A nanobody against an acidic surface of a sulfurtransferase

A protein surface that mixes carboxylates with hydrophobic side chains poses a double problem. A partner gains by covering the nonpolar groups, but must compensate any charges it takes out of water. The target in this study, a bacterial sulfurtransferase, presented such a surface across its helices and loops, and the binder was a nanobody.

Target sequence: MSDILKRIHSPASVRNDPNGNLFGAIPWSEHEAIERAAEIGITMNDNQWDIVLFVRDYYRGRGDEASAREVMKALGEEFAGDGGRKWLYQCFPGGPVNQASFIAGIPIPSGASDPSFGSRL

Starting nanobody: QVQLVESGGGLVQAGGSLRLSCVVSGSIPRNTILGWYRQAPGKQRELVAAITFFGYTDYVDSVKGRFTISKDNAKKTVYLQMNSLKPEDTADYFCNLFRRFSGGYQVWGQGTQVTVSS

Backbone model:
Amino acid sequence: MSDILKRIHSPASVRNDPNGNLFGAIPWSEHEAIERAAEIGITMNDNQWDIVLFVRDYYRGRGDEASAREVMKALGEEFAGDGGRKWLYQCFPGGPVNQASFIAGIPIPSGASDPSFGSRL
Amino acid sequence: QVQLVESGGGLVQAGGSLRLSCVVSGSIPRNTILGWYRQAPGKQRELVAAITFFGYTDYVDSVKGRFTISKDNAKKTVYLQMNSLKPEDTADYFCNLFRRFSGGYQVWGQGTQVTVSS
């Protein structure tokens, strides 16, 4: 049996970063994400985790440059095979960009945050 | 069970280039980061470059502008293009698969030696 978890090649950054916050990304953890999800009434499943990780990774690439519409477009393209935007809203009915960014511990992109105007990204 | 096999190491003169390949067997979950690490004799293994499942990359400062990590999802292969090589780049280079979160794990390849001569 290969116990992958016991095989550690010990760069301190890898051993101390089980959530993949490599190279100085905004600190975040699985525990923090679960707590944030609970604040908005979500118990995370595998599909929601995939969306949250995508949004967090996208933020690493674009930073504050990406609008909510750009993030939603990128999500639709990445998850087209899973059902696209319809599926994304099934996973996050309150808005995939808004809810996933909050859970991911990153700044919510501009244009995502105001459900009172009828658009929930 | 995921396995990693590196290739492409060798002897090269300073200023030269090499492309390392890492073939991944098995399924690669979306919560995975793939990376290249290196270890020179008598030194600790250090992260060189990482690529997320979704294709976002990062590098240690000493290789920025010279090294490029990439992947081919169809071939399940991760590459490290190493340009403008320097003697201090001499090391064993290891491919790593890191699965995030509780129940996460790491997988290491066997390594491929890169030697840069002056």

All structures, and all judgments of whether binding rose, fell or held steady, came from computation rather than measurement. Residues were numbered sequentially along each chain, without an antibody numbering scheme. In each round, mutations were made in the best design so far, called the reference, and the variant was compared with it.

Round 1 changed the nanobody's aspartate 58 to tyrosine and phenylalanine 98 to aspartate. Asp58, in CDR2, had rested against target Phe23, and Phe98, in CDR3, against target Asp17 and Pro18. The double change was predicted to hurt binding severely. No reliable bound arrangement emerged. A new carboxylate near target Asp17 may have been repelled, although the effects of the two mutations could not be separated.

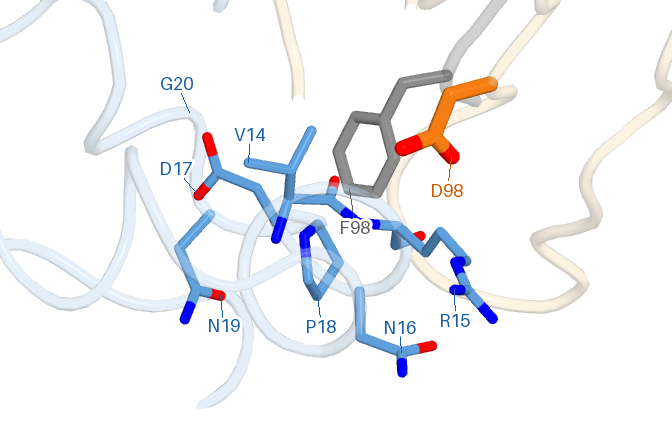
Phenylalanine 98 to aspartate near target Asp17 and Pro18, with the old side chain gray, the new one orange and target residues blue. These views use one predicted model apiece and draw its polar contacts as dashes; the text counts only contacts that most of the models share.

Round 2 combined phenylalanine 54 to tyrosine with serine 102 to asparagine. In CDR2, Phe54 had lain among the target's helical residues Leu53, Phe54, Glu78 and Phe79, while the backbone of Ser102, in CDR3, had hydrogen-bonded to target Glu30. The variant was expected to bind far worse, and it could not be placed with confidence. One possible cause was the cost of burying a tyrosine hydroxyl in a largely nonpolar patch.

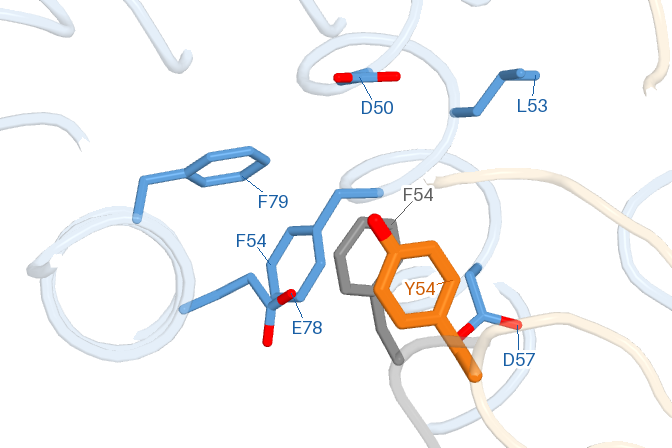
Phenylalanine 54 to tyrosine, with target Leu53, Phe54, Glu78 and Phe79.

Round 3 changed phenylalanine 54 to leucine and aspartate 58 to valine, replacing residues that had met the helical patch and target Phe23, respectively. With both in place, modelled binding was weaker than for the reference. The nanobody shifted, and Leu54 lay against target Phe54, Asp57 and Tyr58, while Val58 still met Phe23. Nanobody Arg30 exchanged its salt bridge to target Asp50 for one to Glu78. The smaller leucine perhaps filled the original site less well than the ring.

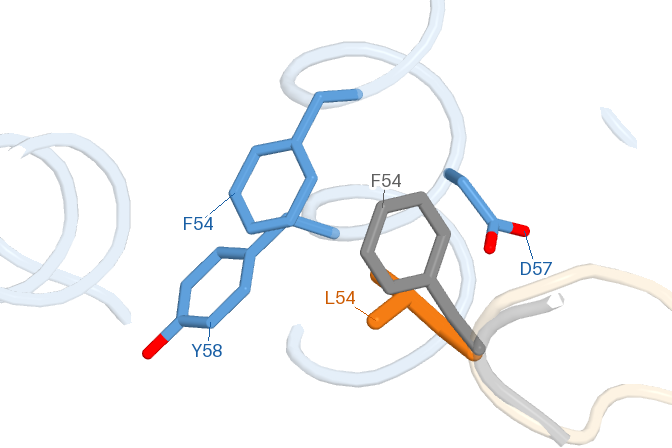
Phenylalanine 54 to leucine near target Phe54, Asp57 and Tyr58, with the old binder laid onto the new pose.

Round 4 examined arginine 100 to lysine. This CDR3 arginine had formed a salt bridge with target Asp57 and leaned on Asn19 and Leu53. Predicted binding was greatly diminished, and no dependable complex was obtained. Since lysine kept the charge, the loss suggested a need for the reach, flat face or hydrogen-bonding geometry of the guanidinium group.

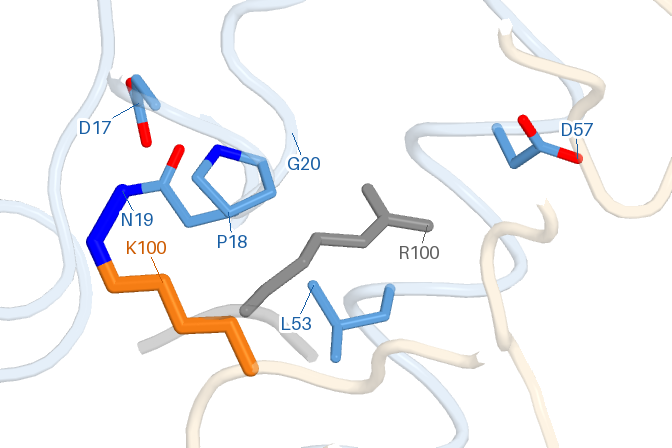
Arginine 100 to lysine, with target Asn19, Leu53 and Asp57.

Round 5 brought together arginine 30 to tyrosine, threonine 52 to lysine and arginine 100 to leucine. Arg30, in CDR1, had paired with target Asp50 and Asp82 and touched Phe79. Thr52, in CDR2, had hydrogen-bonded to target Asp57, also the partner of Arg100. The change was computed to hurt binding badly, leaving the bound orientation uncertain. Stripping several carboxylates of their established partners was a plausible cause.

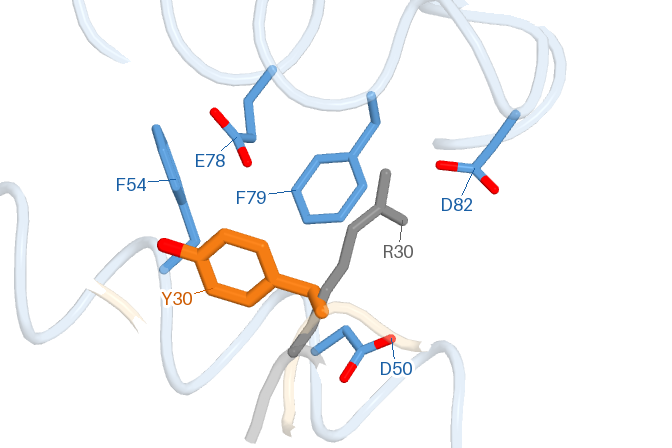
Arginine 30 to tyrosine, with target Asp50, Phe79 and Asp82.

Round 6 changed tyrosine 56 to aspartate in CDR2, where the ring had covered target Asp57 and Gly61. The variant was predicted to bind far worse. Its contacts could not be assigned reliably, but the mutation probably both removed a packing surface and set a negative charge beside that of Asp57.

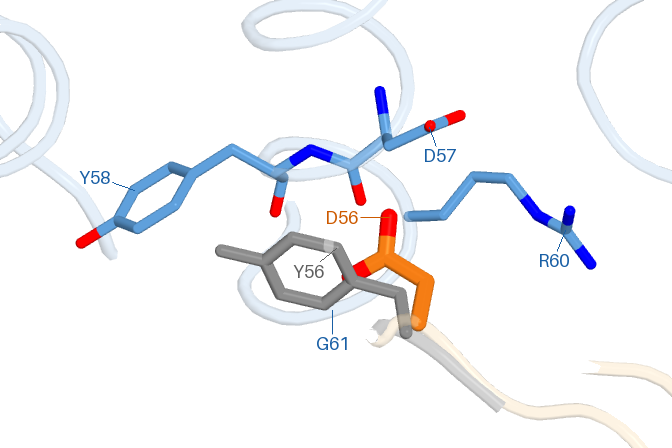
Tyrosine 56 to aspartate near target Asp57 and Gly61, with the variant laid onto the earlier design's pose.

Round 7 changed alanine 50 to phenylalanine. The methyl group of this CDR2 residue had sat against target Phe23. With phenylalanine in place, computed binding was much weaker than for the reference, and no convincing pose was found. There was probably too little room for a ring against the target loop bearing Leu22 and Phe23.

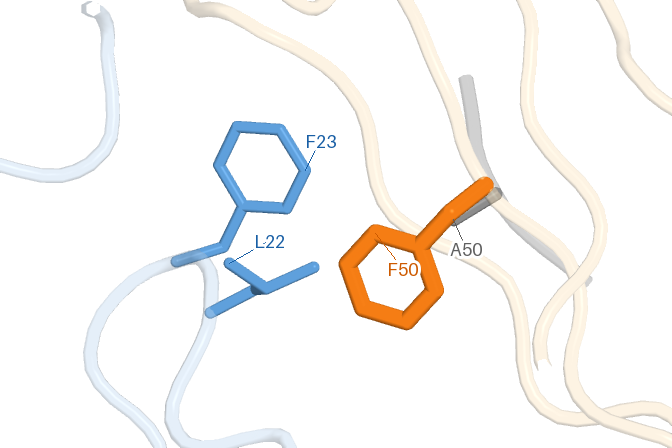
Alanine 50 to phenylalanine, with target Leu22 and Phe23.

Round 8 examined arginine 30 to tyrosine, tyrosine 59 to leucine and phenylalanine 98 to asparagine. Arg30 had bridged target Asp50 and Asp82, Tyr59 in CDR2 had only grazed target Phe23, and Phe98 had met target Asp17 and Pro18. Predicted binding was sharply diminished, with no trustworthy structure to inspect. Loss of the Arg30 salt bridges, shared with round 5, was a reasonable but unproven explanation.

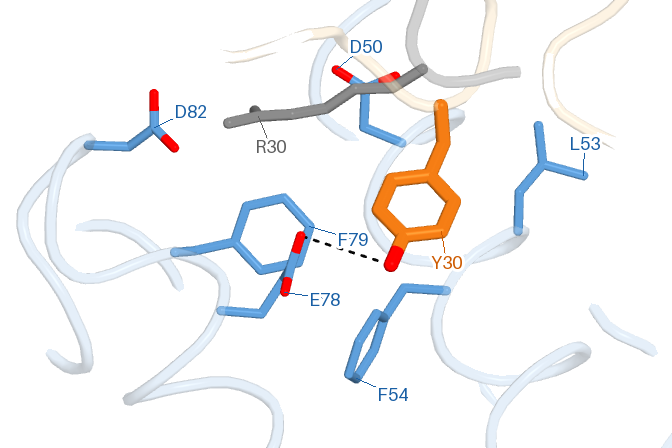
Arginine 30 to tyrosine, with target Asp50, Glu78, Phe79 and Asp82.

Round 9 changed tyrosine 56 to phenylalanine, removing the hydroxyl from the ring that had covered target Asp57 and Gly61. The change was predicted to help binding, and the variant became the reference. Phe56 lay against target Asp57 and Tyr58. Elsewhere, nanobody Arg45 lost touch with target Pro11, and Phe101 lost its backbone hydrogen bond to target Pro18. Taken with round 6, this suggested that the ring was the useful part, and that the hydroxyl cost more to desolvate than it returned.

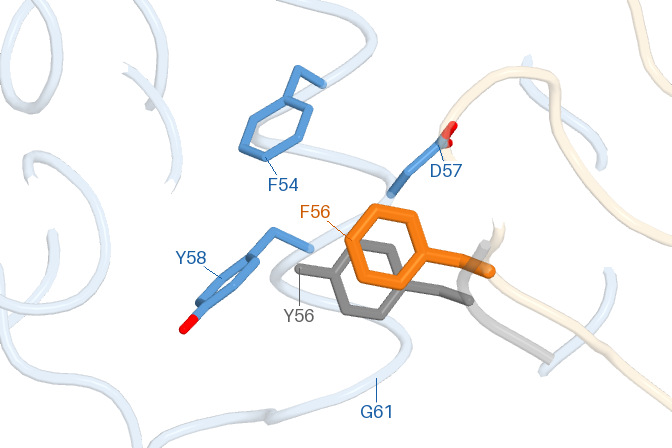
Tyrosine 56 to phenylalanine, with target Asp57, Tyr58 and Gly61.

Round 10 changed isoleucine 33 to leucine, at a CDR1 position that in the reference only brushed target Asn19 and Gly20. The variant was expected to bind worse. The nanobody moved, with Leu33 reaching target Phe23 and framework Leu47 meeting target Leu22. These added contacts did not explain the decline.

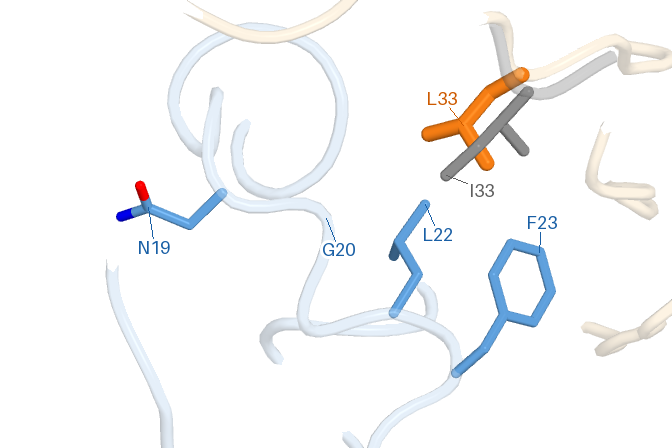
Isoleucine 33 to leucine, with target Asn19, Gly20, Leu22 and Phe23.

Round 11 paired threonine 52 to arginine with phenylalanine 56 to glutamine. Thr52 had hydrogen-bonded to target Asp57, and Phe56 had rested on target Asp57 and Tyr58. With these mutations in place, modelled binding was far weaker than for the reference, and the geometry of the complex was unresolved. Arginine may have been too long despite its complementary charge, and glutamine offered no aromatic face.

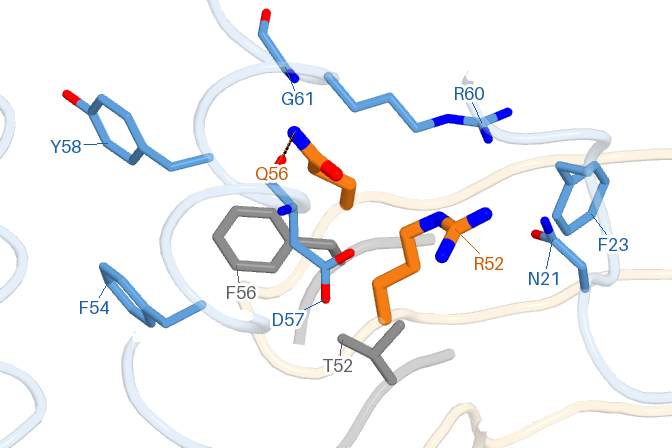
Threonine 52 to arginine and phenylalanine 56 to glutamine, with target Asp57, Tyr58 and Arg60.

Round 12 examined phenylalanine 53 to leucine in CDR2, where the ring had made only glancing contact with target Glu78. Computed binding was greatly diminished. The new leucine made no lasting contact, the pose shifted, and nanobody Phe54 came away from target Leu53. The Phe53 ring may therefore have acted indirectly, by holding its loop in shape.

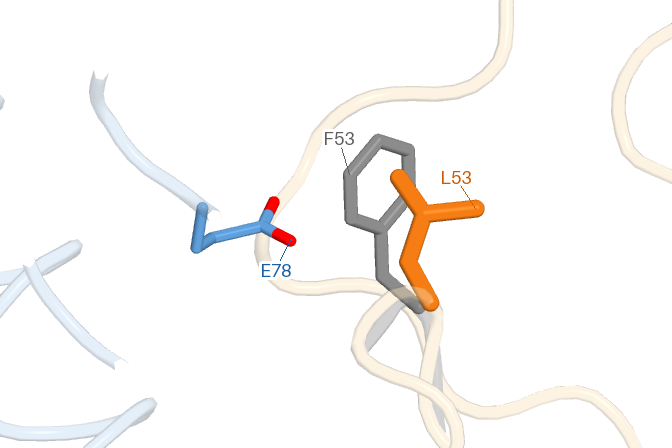
Phenylalanine 53 to leucine, with target Glu78.

Round 13 changed phenylalanine 54 to glutamate and phenylalanine 101 to leucine. The former had occupied the helical patch, and the latter, in CDR3, had lain against target Trp28, Glu30, Trp49 and Leu53. The change was predicted to hurt binding severely, and no reliable placement resulted. A carboxylate at position 54 would have faced nonpolar groups flanked by acids, a likely penalty, although Leu101 may also have contributed.

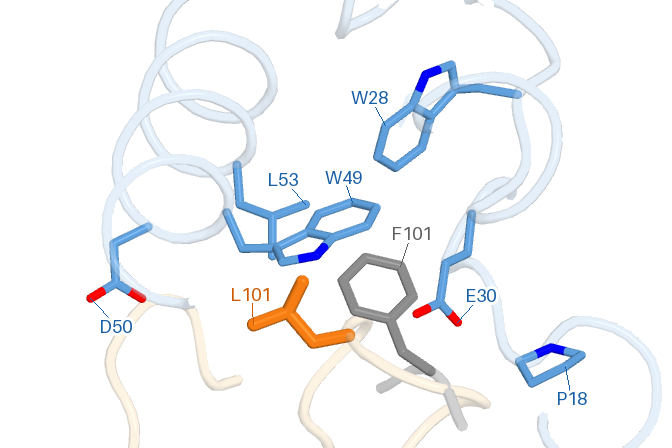
Phenylalanine 101 to leucine, with target Trp28, Glu30, Trp49 and Leu53.

Round 14 combined proline 29 to serine with phenylalanine 98 to arginine. Pro29, in CDR1, had made no persistent contact, and Phe98 by then only skimmed target Val14. The variant was predicted to bind better, and both mutations were carried forward. Ser29 remained unengaged, whereas Arg98 formed a salt bridge with target Asp17 and a hydrogen bond to its backbone. Nanobody Val60 and Arg100 also gained contact with target Phe23 and Gly20, respectively. The charge pair was the likeliest cause, consistent with the losses in variants carrying aspartate or asparagine at 98, but an effect of Ser29 on its loop was not excluded.

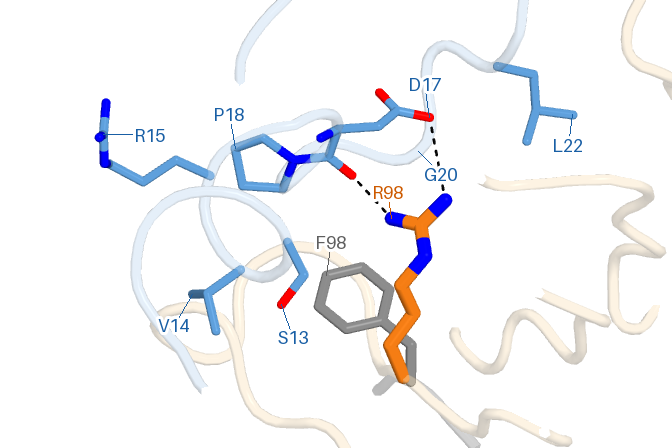
Phenylalanine 98 to arginine, with target Val14, Asp17 and Pro18.

Round 15 changed tyrosine 59 to tryptophan, phenylalanine 101 to proline and glutamine 106 to glutamate. Tyr59 had lightly touched target Phe23, as Gln106 in CDR3 had target Val14, while Phe101 had spread over target Asn19, Trp28, Glu30, Trp49 and Leu53. With all three in place, modelled binding was stronger, and the variant became the reference. Trp59 stayed peripheral, Pro101 retained contact with Trp28, Glu30 and Trp49, and Glu106 hydrogen-bonded to target Ser13 and the backbone of Val14. Nanobody Arg30 moved a salt bridge from target Asp50 to Glu78. The new hydrogen bonds or a CDR3 stiffened by proline could have accounted for the gain, but no mutation was tested alone.

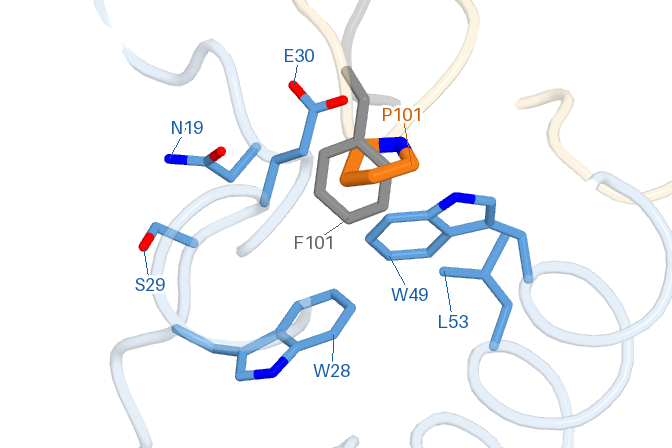
Phenylalanine 101 to proline, with target Trp28, Glu30 and Trp49.

Round 16 examined threonine 52 to asparagine and phenylalanine 54 to histidine. Thr52 had kept its hydrogen bond to target Asp57, and nanobody Phe54 had touched that residue as well as the helical patch. Predicted binding was greatly diminished, and the variant found no well-defined position. Histidine was perhaps too polar for the patch, and asparagine may have failed to match the geometry of the threonine hydroxyl.

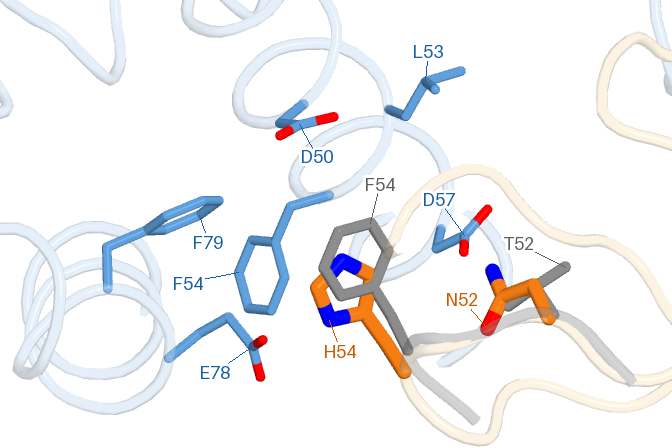
Threonine 52 to asparagine and phenylalanine 54 to histidine near target Phe54, Asp57 and Phe79, with the variant laid onto the earlier design's pose.

Round 17 changed arginine 30 to lysine and glutamate 106 to asparagine. Arg30 had formed salt bridges with target Glu78 and Asp82 and a hydrogen bond to the Glu78 backbone, while Glu106 had held target Ser13 and Val14. The change was computed to hurt binding. In a shifted pose, Lys30 kept the bridge to Asp82 but not the bonds to Glu78, Asn106 had no stable partner, and framework Tyr37 left target Ser13. Both shorter side chains probably lacked the reach and bonding capacity of their predecessors.

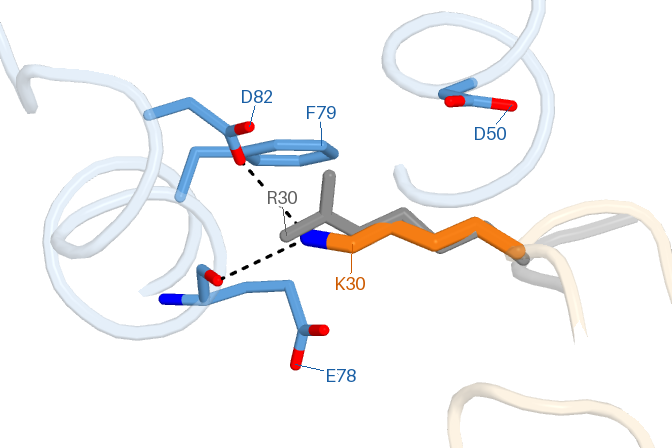
Arginine 30 to lysine, with target Asp50, Glu78, Phe79 and Asp82.

The best design was that of round 15, which had a confidently modelled interface and was predicted to bind far better than the starting nanobody. It carried proline 29 to serine, tyrosine 56 to phenylalanine, tyrosine 59 to tryptophan, phenylalanine 98 to arginine, phenylalanine 101 to proline and glutamine 106 to glutamate.

Final nanobody: QVQLVESGGGLVQAGGSLRLSCVVSGSISRNTILGWYRQAPGKQRELVAAITFFGFTDWVDSVKGRFTISKDNAKKTVYLQMNSLKPEDTADYFCNLRRRPSGGYEVWGQGTQVTVSS

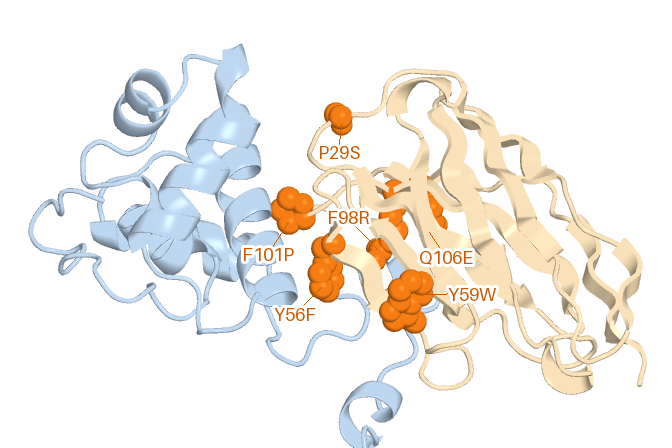
The final complex, with the target pale blue, the nanobody pale orange and side chains that differ from the start as orange spheres.

Overall, the predictions favored a binder that met the target's carboxylates with arginine: at position 30 for Glu78 and Asp82, at 98 for Asp17 and at 100 for Asp57, which also accepted a hydrogen bond from nanobody Thr52. They favored phenylalanine at 54 and 56 against the helical surface, with Phe53 in apparent support, and Ala50 and Ile33 beside the target loop. Proline sufficed at 101 against the target's tryptophans, and glutamate at 106 suited target Ser13 and Val14. Single mutations argued against lysine at 100, aspartate at 56, a bulky ring at 50 and leucine at 33 or 53. Combined mutations argued, less directly, against polar groups at 54, larger side chains at 52, an acid at 98 and replacement of Arg30.